# Designing an antibody Fv against a Halogranum DprA winged helix domain

This site asks a binder to cover a chemically mixed surface. Acidic and basic side chains lie among polar loops and small hydrophobic patches, so burying the nonpolar parts also means finding partners for the charges and backbone groups around them. The target is a DprA winged helix domain-containing protein from Halogranum, possibly just one domain of it.

Target sequence: MRNSRTPLSASAEEALDLLRPEIEATSTGLSRSTAESRLADREFTADDAAAVLTELLQKGYLYEVDGLLRLP

Starting Fv: VH: QVQLQESGPGLVKPSETLSLTCAVSGYSINGNVPWGWIRQPPGKGLEWIGSIINSEFTYYNPSLKSRVTISVDTSKNQFSLKLSSVTAADTAVYYCAGEVGSIRGMSNWGQGTLVTVSS VL: QSVLTQPPSVSAAPGQKVTISCSGSSSNIGRRGVSWYQQLPGTAPKKLIYDNSKRLSGIPDRFSGSKSGTSATLGITGLQTGDEADYYCGTLDSDQGEVFGGGTKLEIK

Predicted complex (target, then binder):
Amino acid sequence: MRNSRTPLSASAEEALDLLRPEIEATSTGLSRSTAESRLADREFTADDAAAVLTELLQKGYLYEVDGLLRLP
Amino acid sequence: QVQLQESGPGLVKPSETLSLTCAVSGYSINGNVPWGWIRQPPGKGLEWIGSIINSEFTYYNPSLKSRVTISVDTSKNQFSLKLSSVTAADTAVYYCAGEVGSIRGMSNWGQGTLVTVSS
Amino acid sequence: QSVLTQPPSVSAAPGQKVTISCSGSSSNIGRRGVSWYQQLPGTAPKKLIYDNSKRLSGIPDRFSGSKSGTSATLGITGLQTGDEADYYCGTLDSDQGEVFGGGTKLEIK
Repeated sequence: MRNSRTPLSASAEEALDLLRPEIEATSTGLSRSTAESRLADREFTADDAAAVLTELLQKGYLYEVDGLLRLP
Repeated sequence: QVQLQESGPGLVKPSETLSLTCAVSGYSINGNVPWGWIRQPPGKGLEWIGSIINSEFTYYNPSLKSRVTISVDTSKNQFSLKLSSVTAADTAVYYCAGEVGSIRGMSNWGQGTLVTVSS
Repeated sequence: QSVLTQPPSVSAAPGQKVTISCSGSSSNIGRRGVSWYQQLPGTAPKKLIYDNSKRLSGIPDRFSGSKSGTSATLGITGLQTGDEADYYCGTLDSDQGEVFGGGTKLEIK
């Protein structure tokens, strides 16, 4: 669970909601490439998927260890 | 081997600020993993206080959020807890801990330090 | 009040087995991995199990963990007097952050 600090763009918020169940279910975390693929399956362009993941990391809604995304 | 060690005053007066430091050895605190504080009142259970990730993003127990600050001193490889406006209810053993490596959740704990809030 | 519910105590004789339950909700155990901790008297908690069933290095296989729905279970077989301790479950909650059960005292009699 995370105390939000900086608000997300609408697209980043949607991306987080789409990814959250899989990130929660994955024992070590979800790779960035898998996350991008999941977002692409949900109509994000490649550029938009990369941008929203970068936003989520830059604002602390996700963190990354050894290439794996995790929820705080 | 990653080791964590708490330090700070064992006695704090009511209404003052409890201040503790956790020294980390064997692992850089600038890593991308959470570093956190957990407390345990004598004879009671564990309560998570808060965590910090990337020396920047703090996450606090909602019940304590208004009184808690967690920060990092990267030059000393240490992180700290400040808990303001303490009362007797804040008397507890305070532990620092970290989520190190591939293990999710707090895998490495310090030995704990008792802080008593008393006049 | 603990977000996660554990029995206050369990007991068994040496050599036997026990299970310790941890009951949560869809906002925690139902979606996040469960960890188990042993706290021997006078010591810091020691993590035994993470991600429901994975043992940390050095933890004997007589300690096991599982999860079903919104509940988790720690199993301990071949009980030894040195297993007498408090046991805590822990996980992440969507609203509360890191949460622990209230603890279960294991008595070996």

All structures and outcomes here are model predictions, and none has been measured experimentally. H: and L: mark the binder's heavy and light chains, each numbered sequentially, and unprefixed residues belong to the target. Each variant is built on the running best and compared with it.

## 1. H:Y59R, H:R104T, L:R31Y

Given H:Y59R, H:R104T and L:R31Y, the model would expect diminished binding. Originally, H:Y59 in CDR-H2 lies against R2 and P72 and hydrogen-bonds to the G60 backbone. H:R104 in CDR-H3 bonds to the T26 and S27 backbone, and L:R31 in CDR-L1 forms a salt bridge with helical E24. The variant has no reliable pose, so the loss cannot be traced to one substitution.

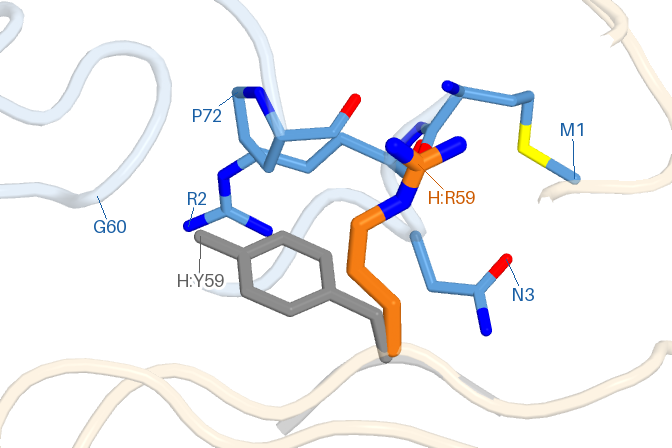
H:Y59R overlaid on the earlier pose near R2, G60 and P72, with the old side chain gray, the new one orange and target residues blue. Here and below, any dashes link polar atoms that lie close in one sampled model; a bond that most other predictions lack is treated as absent in the text.

## 2. H:I53M, H:F57E, L:R31K

According to the prediction, the H:I53M, H:F57E, L:R31K variant binds no differently from the running best. In CDR-H2, H:I53 rests on Y63 and P72, and H:F57 on K59 and G60. None of the replacements holds a steady contact, even the lysine that preserves the charge of L:R31. The Fv docks differently, so the tie says little about what the original pose tolerates.

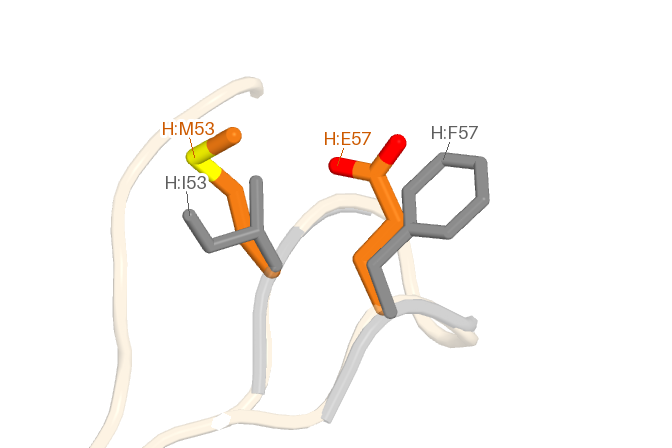
H:F57E and H:I53M, with the old binder overlaid on the new pose and no target residue close enough to draw.

## 3. H:I53R, H:Y60M, L:G97T

In the H:I53R, H:Y60M, L:G97T variant, predicted recognition is poorer than in the running best. H:Y60 and L:G97 only graze the target's N-terminus. The pose is uncertain, but a charged arginine plausibly suits the Y63 and P72 rings less well than isoleucine does.

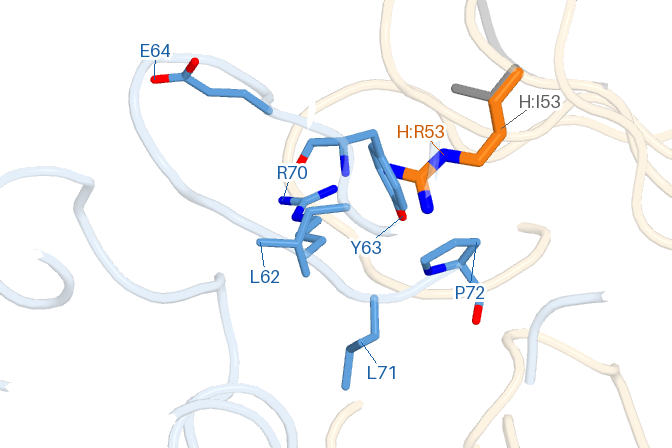
H:I53R overlaid on the earlier pose near Y63, R70 and P72.

## 4. H:Y59W, H:E99D, H:R104L

For the binder carrying H:Y59W, H:E99D and H:R104L, computed association is strongly disfavored relative to the running best. H:E99 in CDR-H3 hydrogen-bonds to Y63 and pairs with R70, both strand residues. Aspartate keeps the charge but may fall short of them. With no dependable pose and two other contact residues changed, that remains an inference.

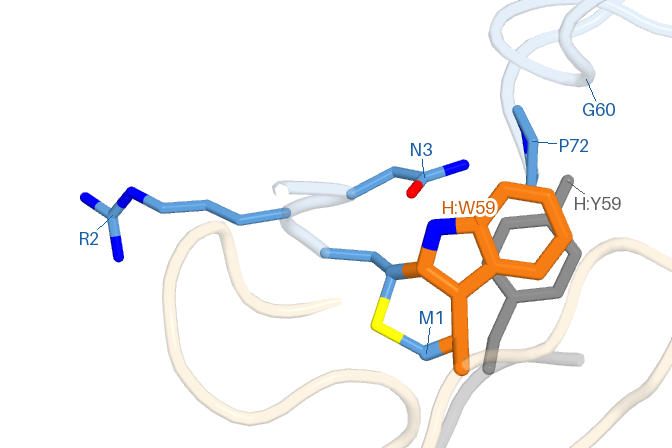
H:Y59W near R2, G60 and P72.

## 5. H:T58W, L:D51W

Given H:T58W and L:D51W, the model would expect greatly diminished binding. H:T58 has no steady contact, while L:D51 in CDR-L2 sits against S27. The model cannot place the variant with confidence. Tryptophan may be too bulky beside this polar loop.

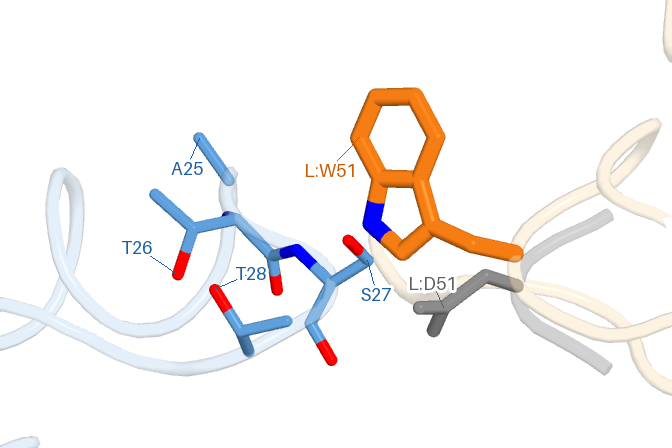
L:D51W beside the A25–T28 stretch.

## 6. L:R31S, L:D95N

According to the prediction, the L:R31S, L:D95N variant binds much worse than the running best. Serine cannot reproduce the salt bridge to E24, whereas L:D95 in CDR-L3 only brushes M1. The missing charge pair is the likelier cause, though no reliable pose supports this.

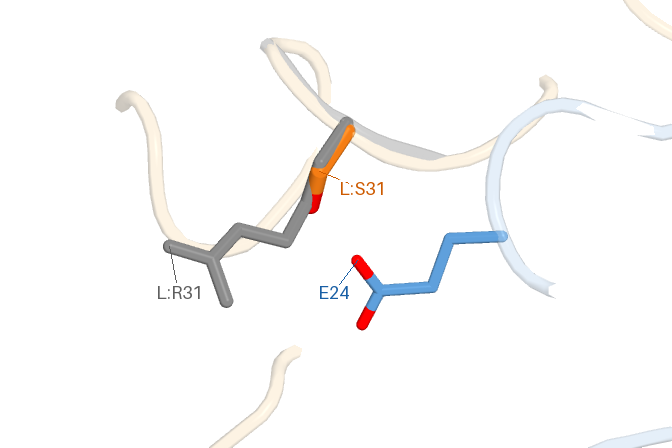
L:R31S overlaid on the earlier pose near E24.

## 7. H:I53T, H:F57I, H:Y60E

In the H:I53T, H:F57I, H:Y60E variant, modelled recognition is far poorer than in the running best. Two packing side chains in CDR-H2 shrink, and a charge appears beside them. The pose is unresolved, but less nonpolar cover for Y63, P72, K59 and G60 could account for the loss.

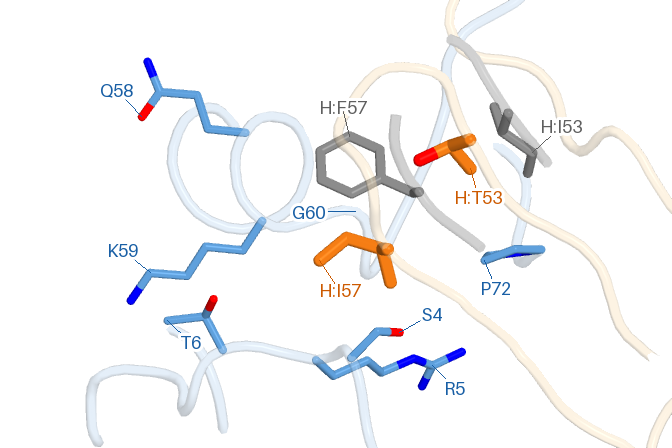
H:F57I and H:I53T near K59, G60 and P72.

## 8. H:Y59G, L:Q96I

For the binder carrying H:Y59G and L:Q96I, predicted association is on par with the running best. Glycine gives up the tyrosine's contacts, only grazing R2, and L:I96 has no steady partner. The pose shifts: H:F57 moves from K59 to P72, H:E56 meets K59, and H:E99 packs against Y63, while H:V33 and L:R31 lose their packing. The new contacts may offset the missing ring.

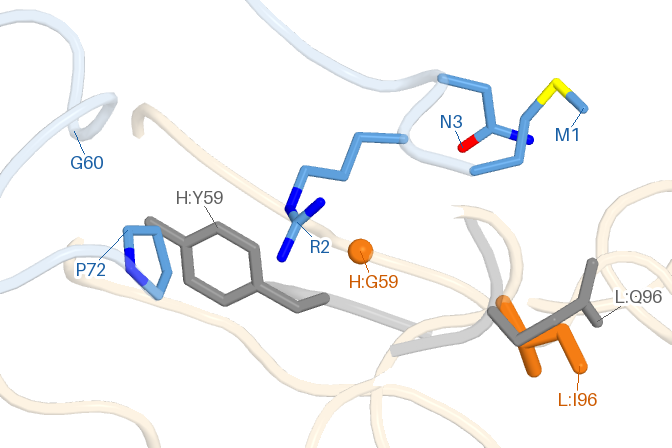
H:Y59G and L:Q96I with R2, G60 and P72.

## 9. H:Y59S, H:G101A

Given H:Y59S and H:G101A, the model would expect binding to fall sharply. No trustworthy pose emerges. Since removing the H:Y59 ring is tolerated in variant 8, its loss is an incomplete explanation. The methyl added at H:G101, which skims V65 and R70, may crowd them or strain CDR-H3.

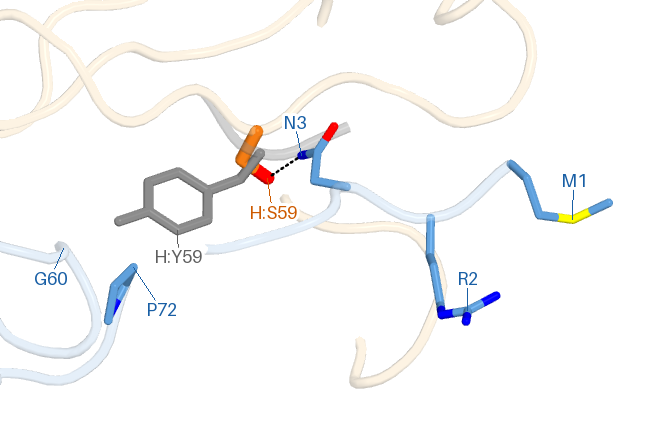
H:Y59S near R2, G60 and P72.

## 10. H:N32M, H:V33L

According to the prediction, the H:N32M, H:V33L variant binds far worse than the running best. In CDR-H1, H:N32 hydrogen-bonds to the E64 backbone and H:V33 rests on V65. Methionine lacks the amide and leucine needs more room. Either might disturb the fit against this strand, but the pose is too uncertain to tell.

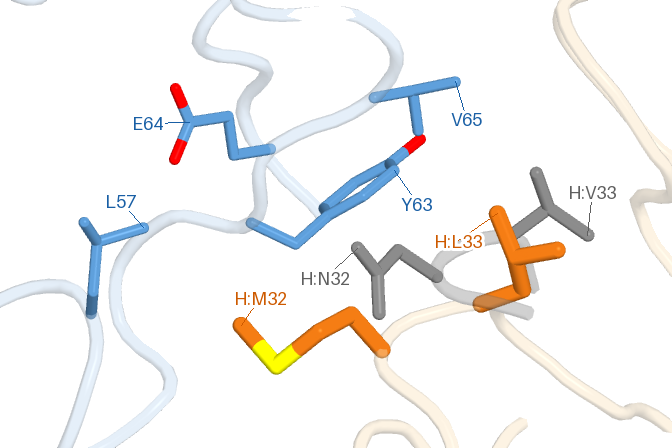
H:N32M and H:V33L near Y63, E64 and V65.

## 11. L:L92V, L:D93H, L:D95Y

In the L:L92V, L:D93H, L:D95Y variant, computed recognition is about equal to that of the running best. These CDR-L3 positions start with little or no contact. In a shifted pose, L:Y95 lies against Y61, L71 and P72 and hydrogen-bonds to the Y61 and P72 backbone. L:R31 and L:R32 lose their packing on E24, although L:R32 gains a salt bridge to it. The added contacts bring no net benefit, so the starting design remains the running best.

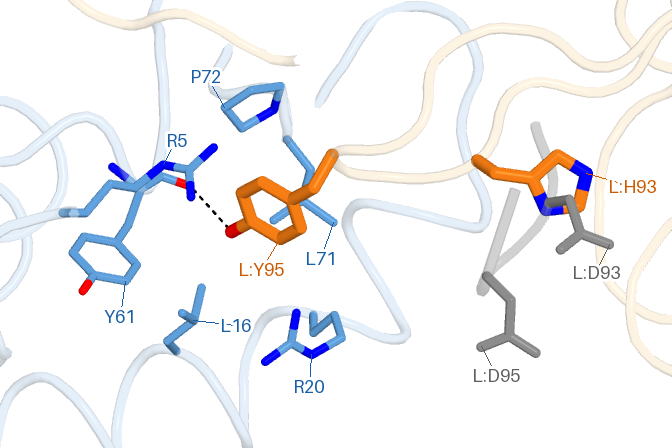
L:D95Y and L:D93H near Y61, L71 and P72, with the old binder overlaid on the new pose.

## 12. H:R104P, L:Q96L

For the binder carrying H:R104P and L:Q96L, predicted association is strongly favored over the running best. Proline gives up the arginine's backbone hydrogen bonds but still packs against S27 and T28, and it removes a positive charge close to R70. L:L96 has no steady contact. Elsewhere, H:T58 gains a hydrogen bond to N3, H:E99 packs against Y63 and L:D51 against T26, while L:K54 loses its bond to S27.

Relief of repulsion may help, but threonine and leucine also remove that charge, in variants that fare worse and carry other changes. Proline's rigidity may therefore matter too, and a role for L:Q96L cannot be excluded. Both substitutions are carried forward.

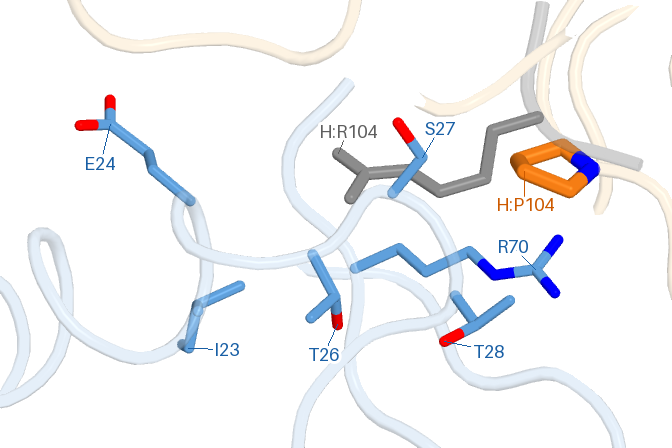
H:R104P near S27, T28 and R70.

## 13. H:T58I, H:Y59T

Given H:T58I and H:Y59T, the model would expect weaker binding. Isoleucine has no hydroxyl for the new bond to N3. H:Y59, which now lies against R5 and P72 and still bonds to G60, becomes a threonine that packs only on M1. Unlike in variant 8, nothing appears to compensate.

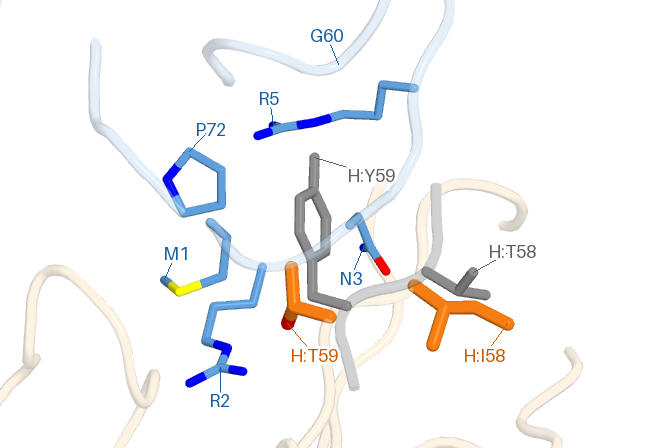
H:Y59T and H:T58I near M1, N3, R5, G60 and P72.

## 14. H:T58Y, L:R31A

According to the prediction, the H:T58Y, L:R31A variant binds much worse than the running best. The substitutions replace the residues that bond to N3 and pair with E24, and no convincing pose remains. L:R31 sits near the like-charged R20, but any relief from removing it seems outweighed by the pair's costs.

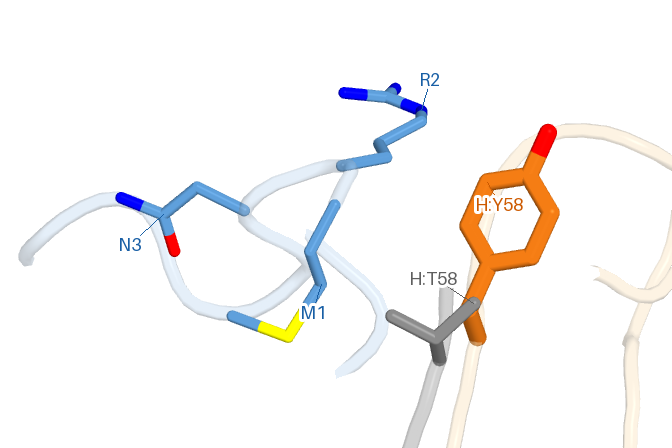
H:T58Y near M1, R2 and N3.

## 15. H:N32F, L:D51H

In the H:N32F, L:D51H variant, predicted recognition is poorer than in the running best. H:N32 now only grazes Y63 and E64, as does phenylalanine. L:D51 hydrogen-bonds to the S27 side chain and backbone, whereas histidine bonds to the A25 and T26 backbone instead. H:P104 loses S27, and the bonds from H:T58 to N3 and L:R32 to L71 disappear. A looser hold on S27 may explain part of the decline.

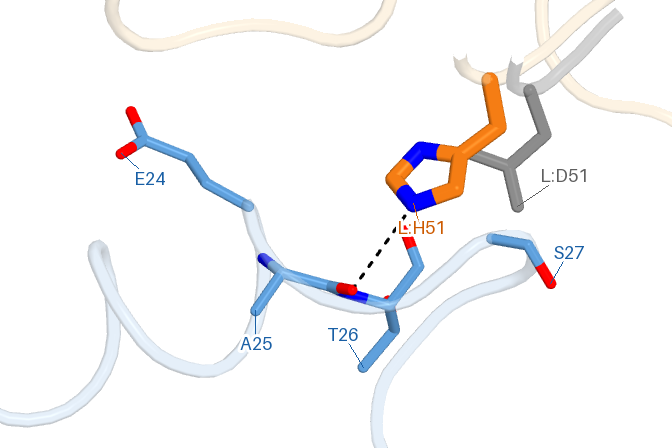
L:D51H beside E24, A25, T26 and S27.

## 16. H:T58I, H:E99V, H:S102R

For the binder carrying H:T58I, H:E99V and H:S102R, modelled association is heavily disfavored relative to the running best. Valine cannot supply the polar bonds from H:E99 to Y63 and R70. H:S102, whose backbone bonds to R70, acquires a like charge. The pose is unreliable, but facing R70 with a base in place of an acid is a plausible cause.

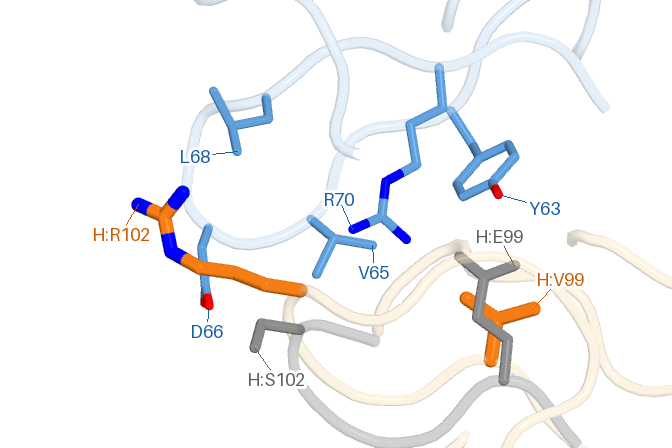
H:S102R and H:E99V near Y63, V65 and R70.

## 17. H:Y60L, L:G33A, L:L92K

Given H:Y60L, L:G33A and L:L92K, the model would expect improved binding. L:G33 only brushes S27, whereas alanine packs against T26. L:L92 skims L71 and P72, whereas lysine lies along P72 and hydrogen-bonds to the L71 backbone. L:D51 trades its bond to the S27 side chain for bonds to T28. Contact with N3 loosens, as H:L60 only grazes it and H:T58 loses its bond. The light-chain gains probably outweigh this, though no substitution is tested alone. All three are kept.

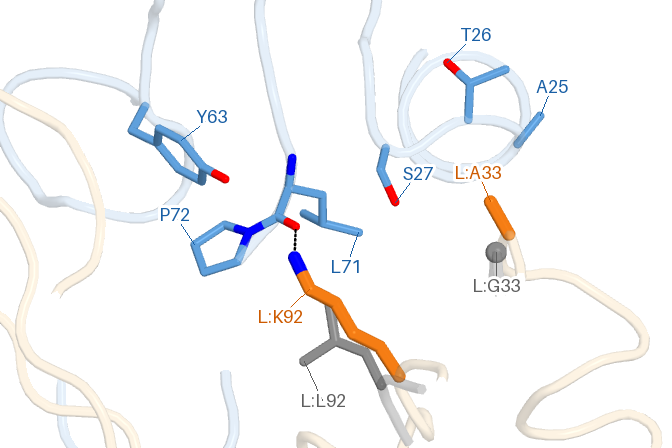
L:L92K and L:G33A near T26, S27, L71 and P72.

## What this target wants

The best design overall is variant 17, which adds H:Y60L, H:R104P, L:G33A, L:L92K and L:Q96L to the start. Its interface is modelled with confidence, and its predicted binding is far better than the starting design's.

Final Fv: VH: QVQLQESGPGLVKPSETLSLTCAVSGYSINGNVPWGWIRQPPGKGLEWIGSIINSEFTYLNPSLKSRVTISVDTSKNQFSLKLSSVTAADTAVYYCAGEVGSIPGMSNWGQGTLVTVSS VL: QSVLTQPPSVSAAPGQKVTISCSGSSSNIGRRAVSWYQQLPGTAPKKLIYDNSKRLSGIPDRFSGSKSGTSATLGITGLQTGDEADYYCGTKDSDLGEVFGGGTKLEIK

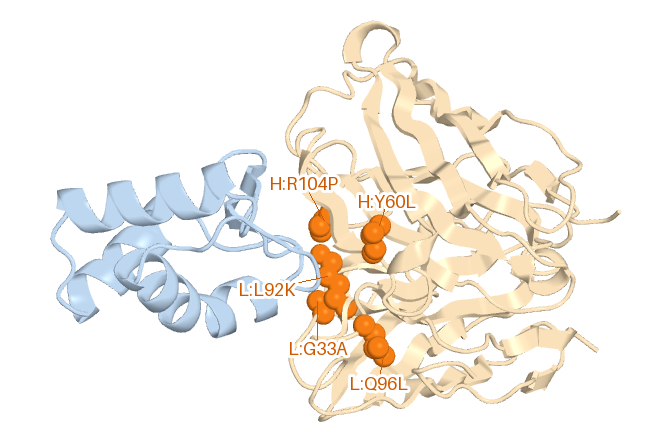
The final complex, with the target pale blue, the binder pale orange and side chains that differ from the start as orange spheres.

The predictions favor a long acidic side chain at H:E99 to engage Y63 and R70, with nonpolar cover from H:P34 and H:I53 on Y63. They favor aromatics at H:F57, against K59 and G60, and at H:Y59, against R5, G60 and P72, although changed poses can manage without one or the other.

Along the T26–T28 loop, they favor compact packing from H:P104 and L:A33, plus a hydrogen-bond acceptor at L:D51. They also favor arginines at L:R31 and L:R32 facing E24, and a long donor at L:K92 to reach the L71 backbone.

The predictions disfavor variants that put positive charge beside R70, bulky rings at L:D51 or H:T58, or an uncharged residue at L:R31, as well as those that shorten H:E99. Because every variant combines substitutions, these single-position preferences remain inferences.